# A nanobody against an SCP2 sterol-binding domain

The binder, a nanobody, covers a mostly helical patch of an SCP2 sterol-binding domain-containing protein from an Alphaproteobacteria bacterium. All structures and binding outcomes here are computed, not measured.

Target sequence: MTLDTLIARFQDKLKTHPDFRATVKFDLGADGILLVDSTSRPGKVAAQDGEAQLTLTLAKDLLLGFMAGTKDPNVAYLTGKLKVKGPMGLAMKLNALLED

Starting nanobody: QVQLVESGGGLVQPGGSLRLSCAASGSTLRVLASGWYRQAPGKQRELVAHILYNGEINYADSVKGRFTISRDNAKNTVYLQMNSLKPEDTAVYYCNEVRGYFVSRRGLNLNPEDSWGQGTQVTVSS

Predicted complex (target, then binder):
């Protein structure tokens, strides 16, 4: 799955979750950075770096696994494959955006 | 606040065995992970073994086949059986627990409480 496909999926998720209002960054290492900015409407998802309230650092394939339900984000966090910087309460609200 | 009390460290000859215990008390949050880390002088703390809430057990490559981790949930105690000890196993061993809120495995449950014991010295003297 390409970054463009991820962007489209997150854009669709933002449409169905209007109460989610935050700036979140997915640092995918060599695969680039996704910036999700839903502090305004319509929300924006772009392949770019920027300031964010919450930063998740993980491999792209791991993020795809979360969205497909084949990978457990909590196991990824506990094994160091997912790093989280920012408010954990905000990270828990992100759960609806990561699930199908 | 979680209290972790370690026991079982000491001095042992190469090839010997030790059993470490770590008893936990003081928290009602769900245990997400429990295990052992170690730190040798001049080195960074490294994972030795842990048990995750989904039953997954992970070992450092350097201890596979020699160390066995187990957990008694009724006693809130995690154990590390260390066999065939080598001088390079010499380190301070720390018990670690990560606790957090109840969540499904599909969601990010990223509010864990991370607790550490005081450490117990293991010395393998040639």
């Amino acid at each position: 799955m390409t970054l463009d496909t991820l962007i489209a999926r997150f854009q669709d998720k933002l449409k169905t979750h209007p109460d989610f209002r935050a700036t979140v960054k997915f640092d995918l290492g060599a695969d680039g950075i996704l910036l999700v900015d839903s502090t305004s409407r319509p929300g924006k998802v772009a392949a770019q770096d920027g300031e964010a309230q919450l930063t998740l650092t993980l491999a792209k394939d791991l993020l795809l696994g979360f969205m497909a339900g084949t990978k457990d984000p909590n196991v990824a966090y506990l094994t160091g494959k997912l790093k989280v910087k920012g408010p954990m309460g905000l990270a828990m609200k992100l759960n609806a955006l990561l699930e199908d | 606040q979680v209290q972790l009390v370690e026991s079982g460290g000491g001095l042992v000859q190469p090839g010997g065995s030790l059993r470490l215990s770590c008893a936990a008390s003081g928290s009602t949050l769900r245990v997400l992970a429990s295990g052992w880390y170690r730190q040798a002088p001049g080195k960074q703390r490294e994972l030795v073994a842990h048990i995750l809430y989904n039953g997954e057990i992970n070992y450092a490559d350097s201890v596979k086949g020699r160390f066995t981790i187990s957990r008694d949930n009724a006693k809130n105690t995690v154990y590390l059986q260390m066999n065939s000890l080598k001088p390079e196993d010499t380190a301070v061993y720390y018990c670690n627990e990560v606790r957090g809120y109840f969540v499904s495995r599909r969601g990010l449950n990223l509010n864990p409480e991370d607790s550490w014991g005081q450490g117990t010295q293991v010395t393998v003297s040639s």

Numbering is sequential along each chain, not an antibody scheme. Initially, the binder's CDR1 and CDR2 loops gather around target L78, while CDR3 reaches target N74, Y77, M88 and N95.

Replacements are always in the binder. Each mutant is built from and compared with the reference, the best design so far, whose sequence carries forward unless a mutant displaces it.

## L32->F, H50->N, L52->A

Are these replacements tolerated without loss of affinity?

Prediction: No, affinity falls. L32 (CDR1) and L52 (CDR2) pack against target L78, which H50 grazes. Enlarging one leucine and shortening the other may spoil that fit, but the mutant has no reliable pose, so its contacts are unknown.

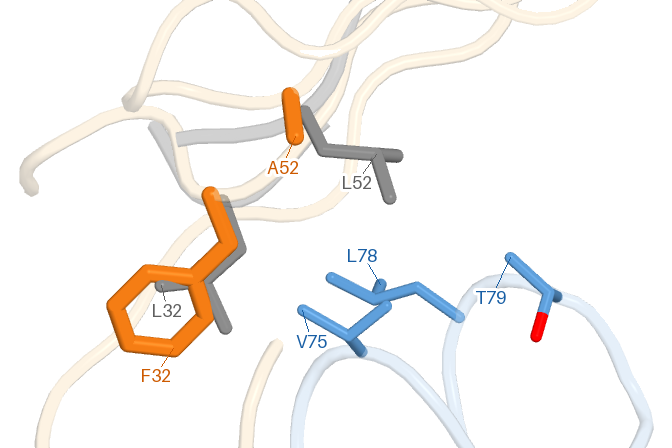
L32->F and L52->A overlaid on the reference pose near target V75, L78 and T79, with old side chains gray, new ones orange and target residues blue. Only one of the repeated predictions is pictured each time, with dashes for its possible hydrogen bonds; only those that persist from model to model count as bonds in the text.

## H50->N, E56->F, P112->V

What do these replacements do to affinity?

Prediction: They reduce it. H50 and E56 only brush the target, while P112 (CDR3) rests on target Y77. No dependable pose emerges, and such light contacts do little to explain the loss.

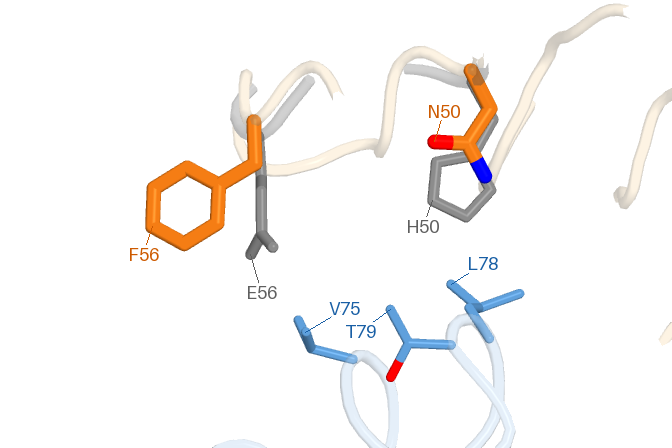
H50->N and E56->F near target V75, L78 and T79.

## R105->P, G107->I, N111->D

Is binding worse or better with this CDR3 mutant?

Prediction: Better, and it becomes the reference. P105 packs against target D72, which arginine only grazed. I107 keeps glycine's backbone hydrogen bond to target N74 and adds packing on target N95. D111 loses a faint contact with target M88. Added packing and a stiffer loop may help, though no replacement can be credited alone.

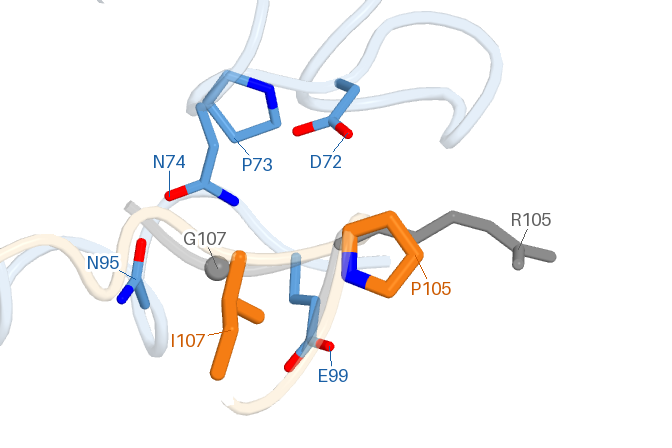
G107->I and R105->P near target D72, N74 and N95.

## L52->I, E56->V, L108->R

Does binding survive these replacements intact?

Prediction: No, it weakens sharply, with no credible pose. L52 and E56 touch the target lightly, but L108 packs against target P73 and L82, and its backbone hydrogen-bonds to target N95. A charged arginine probably suits those nonpolar neighbors poorly.

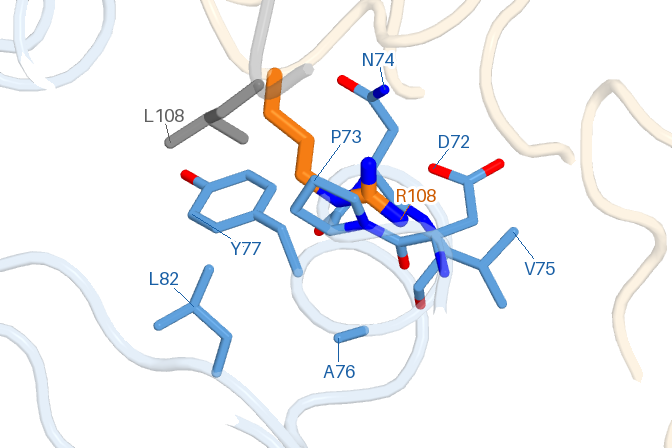
L108->R overlaid on the reference pose near target P73, N74 and L82.

## I107->Q, L108->Y, N109->R

Is this change neutral for binding?

Prediction: No, it is highly detrimental. These consecutive residues make backbone hydrogen bonds to target N74 and N95. Larger, polar side chains could displace that backbone, though the pose is too uncertain to tell.

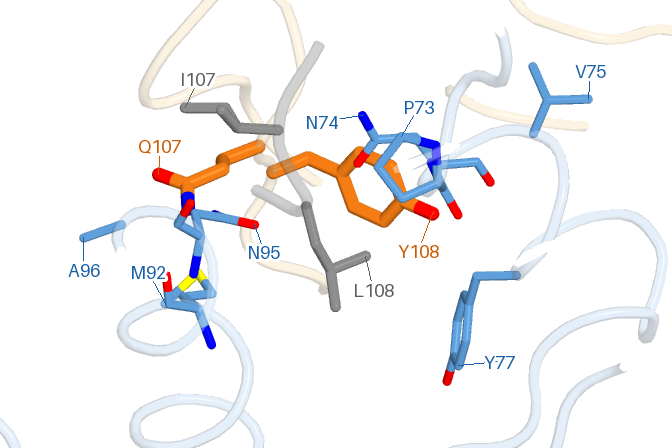
L108->Y and I107->Q overlaid on the reference pose near target P73, N74 and N95.

## F102->L, I107->G, P112->L

Is this mutant tolerated without loss of affinity?

Prediction: No, affinity drops steeply, and the pose is unresolved. In the reference, F102 skims target N74 and P112 meets target Y77. Glycine removes the I107 side chain that packs on target N95, and may loosen the loop.

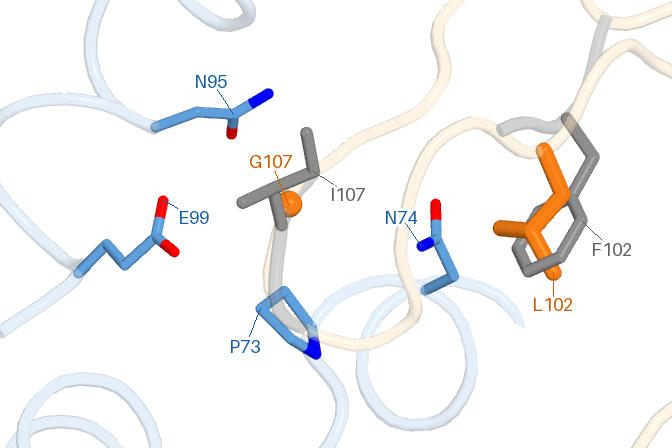
I107->G and F102->L near target N74 and N95.

## Y53->S, I107->L, L108->I

What happens to affinity with these replacements?

Prediction: It falls greatly, with no trustworthy pose. Y53 (CDR2) hydrogen-bonds to target D72 and covers target N74, V75 and L78, a span serine cannot match. The CDR3 replacements remain nonpolar but shift their branching, which may also disturb packing.

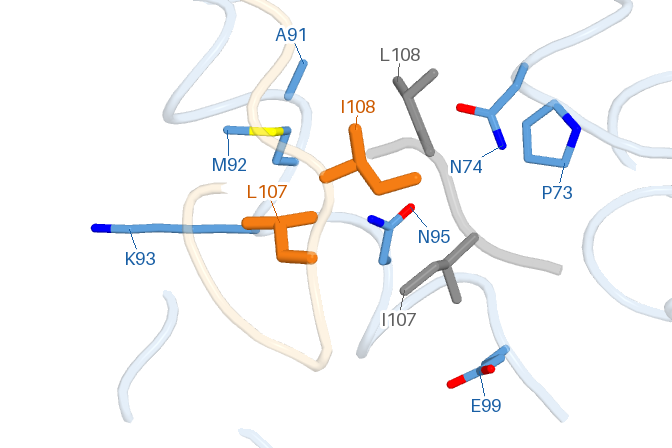
L108->I and I107->L overlaid on the reference pose near target P73, N74 and N95.

## Y53->N, S104->N, N109->T

Is binding worse or better here?

Prediction: Much worse, and no pose is convincing. Asparagine can hydrogen-bond but lacks the reach and packing surface of Y53. S104 and N109 bond to target N74 through the backbone, so their replacements may act through loop shape.

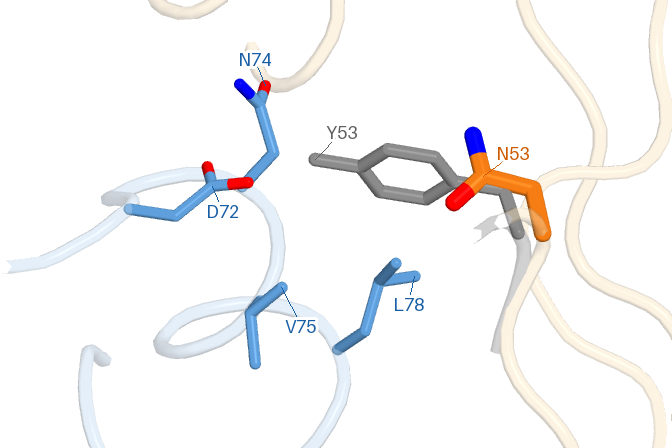
Y53->N overlaid on the reference pose near target D72, N74, V75 and L78.

## N58->V, R106->Q, L108->F

Does binding come through intact?

Prediction: No, it weakens greatly, leaving the pose uncertain. N58 grazes target T79, and R106 lies against target G69. Phenylalanine keeps position 108 nonpolar, but its ring may fit poorly beside target P73 and L82.

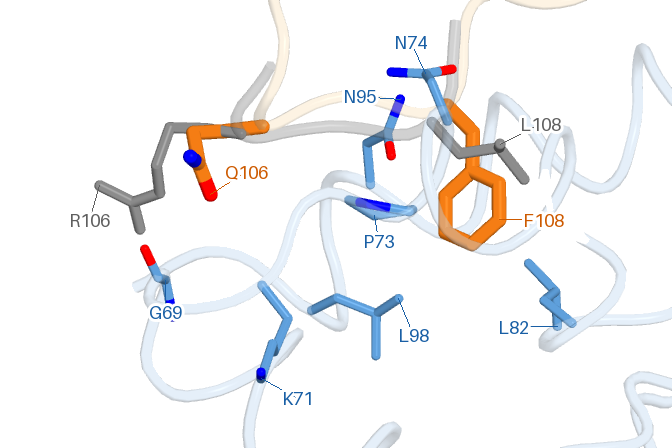
L108->F and R106->Q near target G69, P73 and L82.

## A33->L, F102->L, P112->L

Are these replacements neutral for binding?

Prediction: No, they are highly beneficial, and this mutant becomes the reference. L33 and L112 keep their predecessors' partners, target L78 and Y77, plausibly covering them more fully. L102 packs on target N74, which phenylalanine only skimmed.

Elsewhere, L52 gains packing on target T79, and L108 on target N74. L32 eases off target L78, S104 loses its hydrogen bond, and I107 stops packing on target N95. F102->L and P112->L fared badly alongside I107->G, so their effect appears to depend on position 33, position 107 or both.

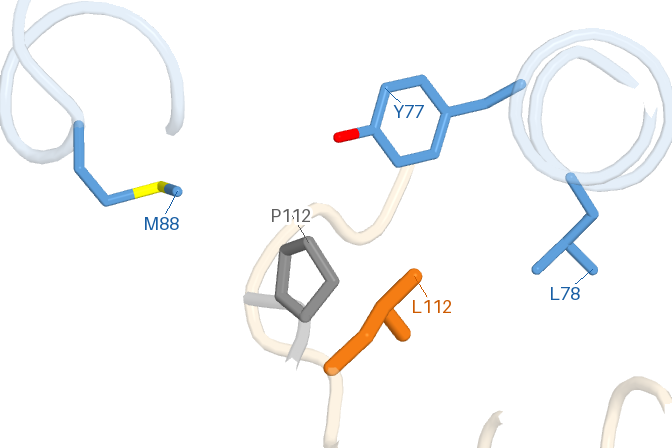
P112->L near target Y77, L78 and M88.

## L102->V, P105->V, L108->R

Is this combination tolerated without loss of affinity?

Prediction: No, much affinity is lost, and no reliable pose remains. Valine shortens the L102 side chain against target N74 and removes proline's constraint at 105. Arginine again brings charge beside target P73 and L82, a plausible liability.

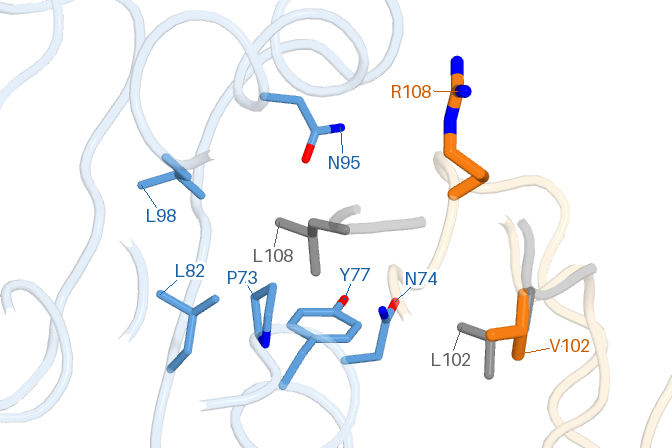
L108->R and L102->V overlaid on the reference pose near target P73, N74 and L82.

## L102->N, R106->Q, L108->Q

What does this mutant do to affinity?

Prediction: It reduces it sharply, with the pose in doubt. In this reference, R106 hydrogen-bonds to the backbone of target G69 and forms a salt bridge with target D100. Glutamine cannot supply that charge, and both packing leucines become polar.

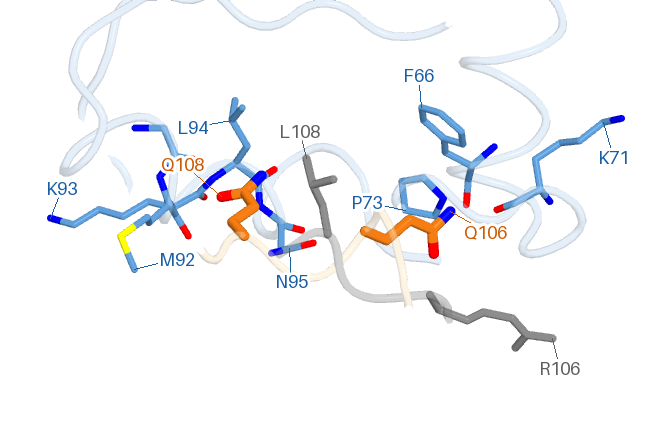
L108->Q and R106->Q overlaid on the reference pose near target K71, P73 and N95.

## L32->I, L52->P, N109->G

Is binding worse or better with these replacements?

Prediction: Far worse, without a dependable pose. L32 now only brushes target L78, but L52 packs against target V75, L78 and T79. Proline may distort CDR2, while glycine may loosen the backbone that bonds to target N74.

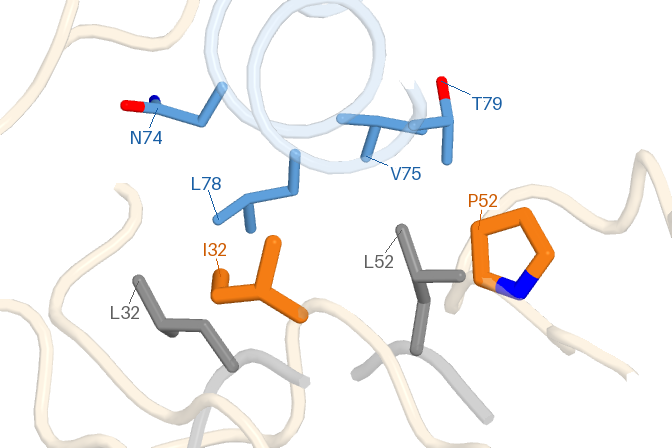
L52->P and L32->I near target V75, L78 and T79.

## L102->I, P105->R, L110->I

Does binding survive this mutant intact?

Prediction: No, it weakens greatly, although a pose holds. I102 still packs on target N74, and R105 packs on target D72, which proline only grazes in this reference. I110 retains target Y77, M88 and A91 but loses V84, suggesting leucine reaches further into this nonpolar patch. L32 regains packing and S104 its hydrogen bond, so contacts only partly explain the decline.

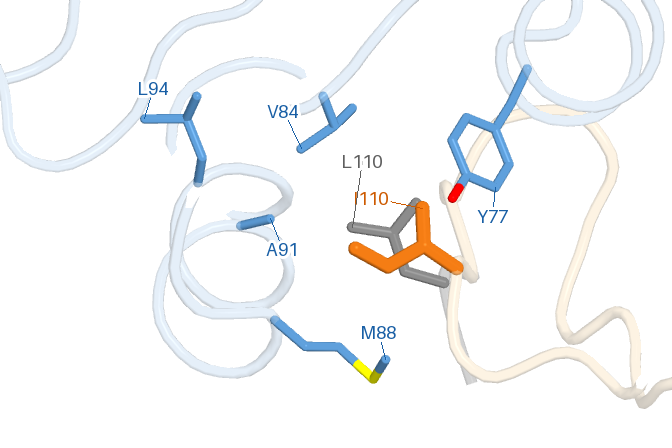
L110->I near target Y77, V84, M88 and A91.

## L102->Y, P105->G, I107->L

Is this a neutral change for binding?

Prediction: No, it is very detrimental, and the pose is unclear. All three positions adjoin target N74. Tyrosine adds bulk, glycine adds flexibility and leucine alters branching, any of which might unsettle the loop.

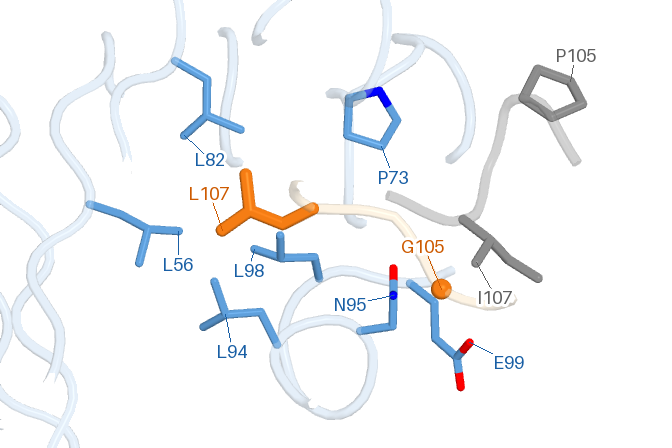
I107->L and P105->G overlaid on the reference pose near target P73, N95 and E99.

## L32->F, L108->D, N109->S

Are these replacements tolerated without loss of affinity?

Prediction: No, affinity falls steeply, with no credible pose. Phenylalanine enlarges a marginal contact with target L78, and serine alters a residue bonded to target N74. Aspartate puts charge where L108 meets target P73 and L82, which is probably costly.

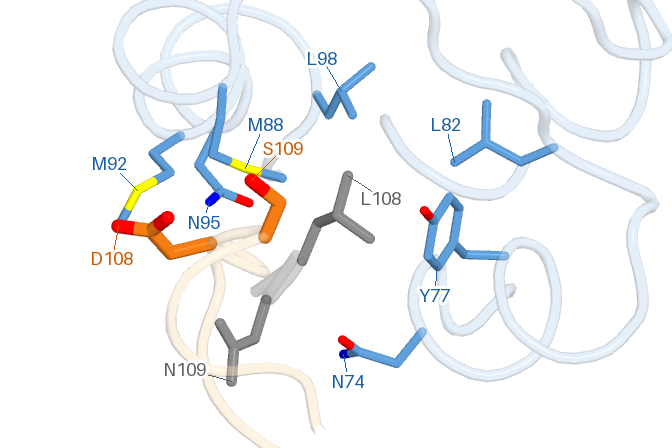
L108->D and N109->S overlaid on the reference pose near target N74, L82 and N95.

## S104->Y, L108->Q, L110->I

How does affinity respond to these replacements?

Prediction: It drops greatly, and the pose is unresolved. S104 only skims target N74, whereas L108 and L110 pack against largely nonpolar surface. Making one polar and reshaping the other may undermine both contacts.

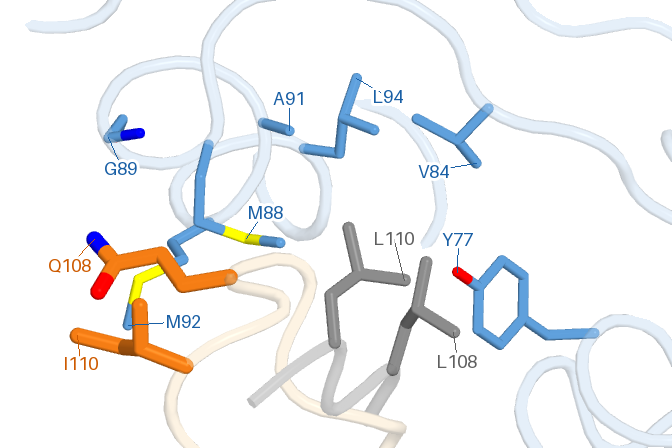
L108->Q and L110->I overlaid on the reference pose near target Y77, V84 and M88.

## H50->F, L108->A, N109->D

Is binding worse or better with this mutant?

Prediction: Much worse, with no convincing pose. Phenylalanine removes the polarity of H50, which packs on target T79. Alanine probably falls short of target P73 and L82, and aspartate adds charge beside target N74.

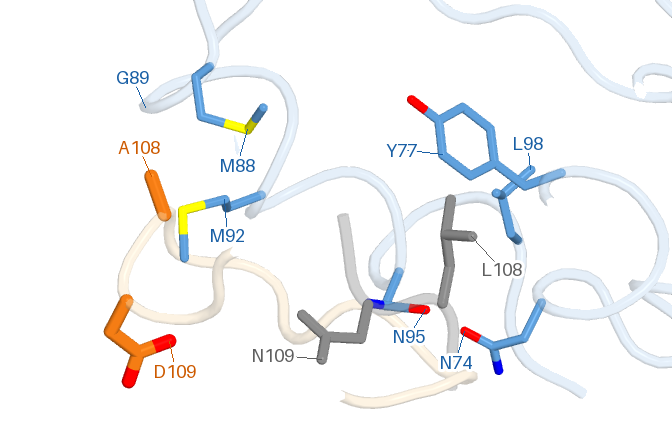
L108->A and N109->D overlaid on the reference pose near target N74, Y77 and N95.

## What this target wants

The best design carries A33->L, F102->L, R105->P, G107->I, N111->D and P112->L. It is predicted to bind far better than the start, with moderate confidence in its interface.

Final nanobody: QVQLVESGGGLVQPGGSLRLSCAASGSTLRVLLSGWYRQAPGKQRELVAHILYNGEINYADSVKGRFTISRDNAKNTVYLQMNSLKPEDTAVYYCNEVRGYLVSPRILNLDLEDSWGQGTQVTVSS

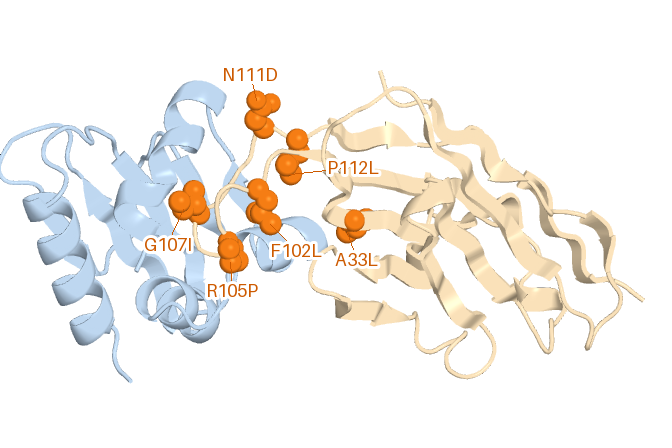
The final complex, with target pale blue, binder pale orange and side chains that differ from the start as orange spheres.

Because replacements always come in groups, preferences at single positions are inferences. The predictions favor nonpolar packing along the target's helices: binder L33, L52 and V98 on target L78, L112 on target Y77, and L110 among target Y77, V84, M88 and A91. They also favor L108 against target P73 and L82, since every mutant replacing it fares far worse, whether the newcomer is charged, polar, aromatic, small or isoleucine.

The favored polar contacts are binder Y53 with target D72, binder R106 with target G69 and D100, and backbone hydrogen bonds from binder 107–109 to target N74 and N95. Binder L102, P105 and I107 may help hold that loop in shape.

The predictions argue against shrinking Y53, neutralizing R106, replacing N109, adding glycine to this stretch of CDR3, or treating leucine and isoleucine as interchangeable.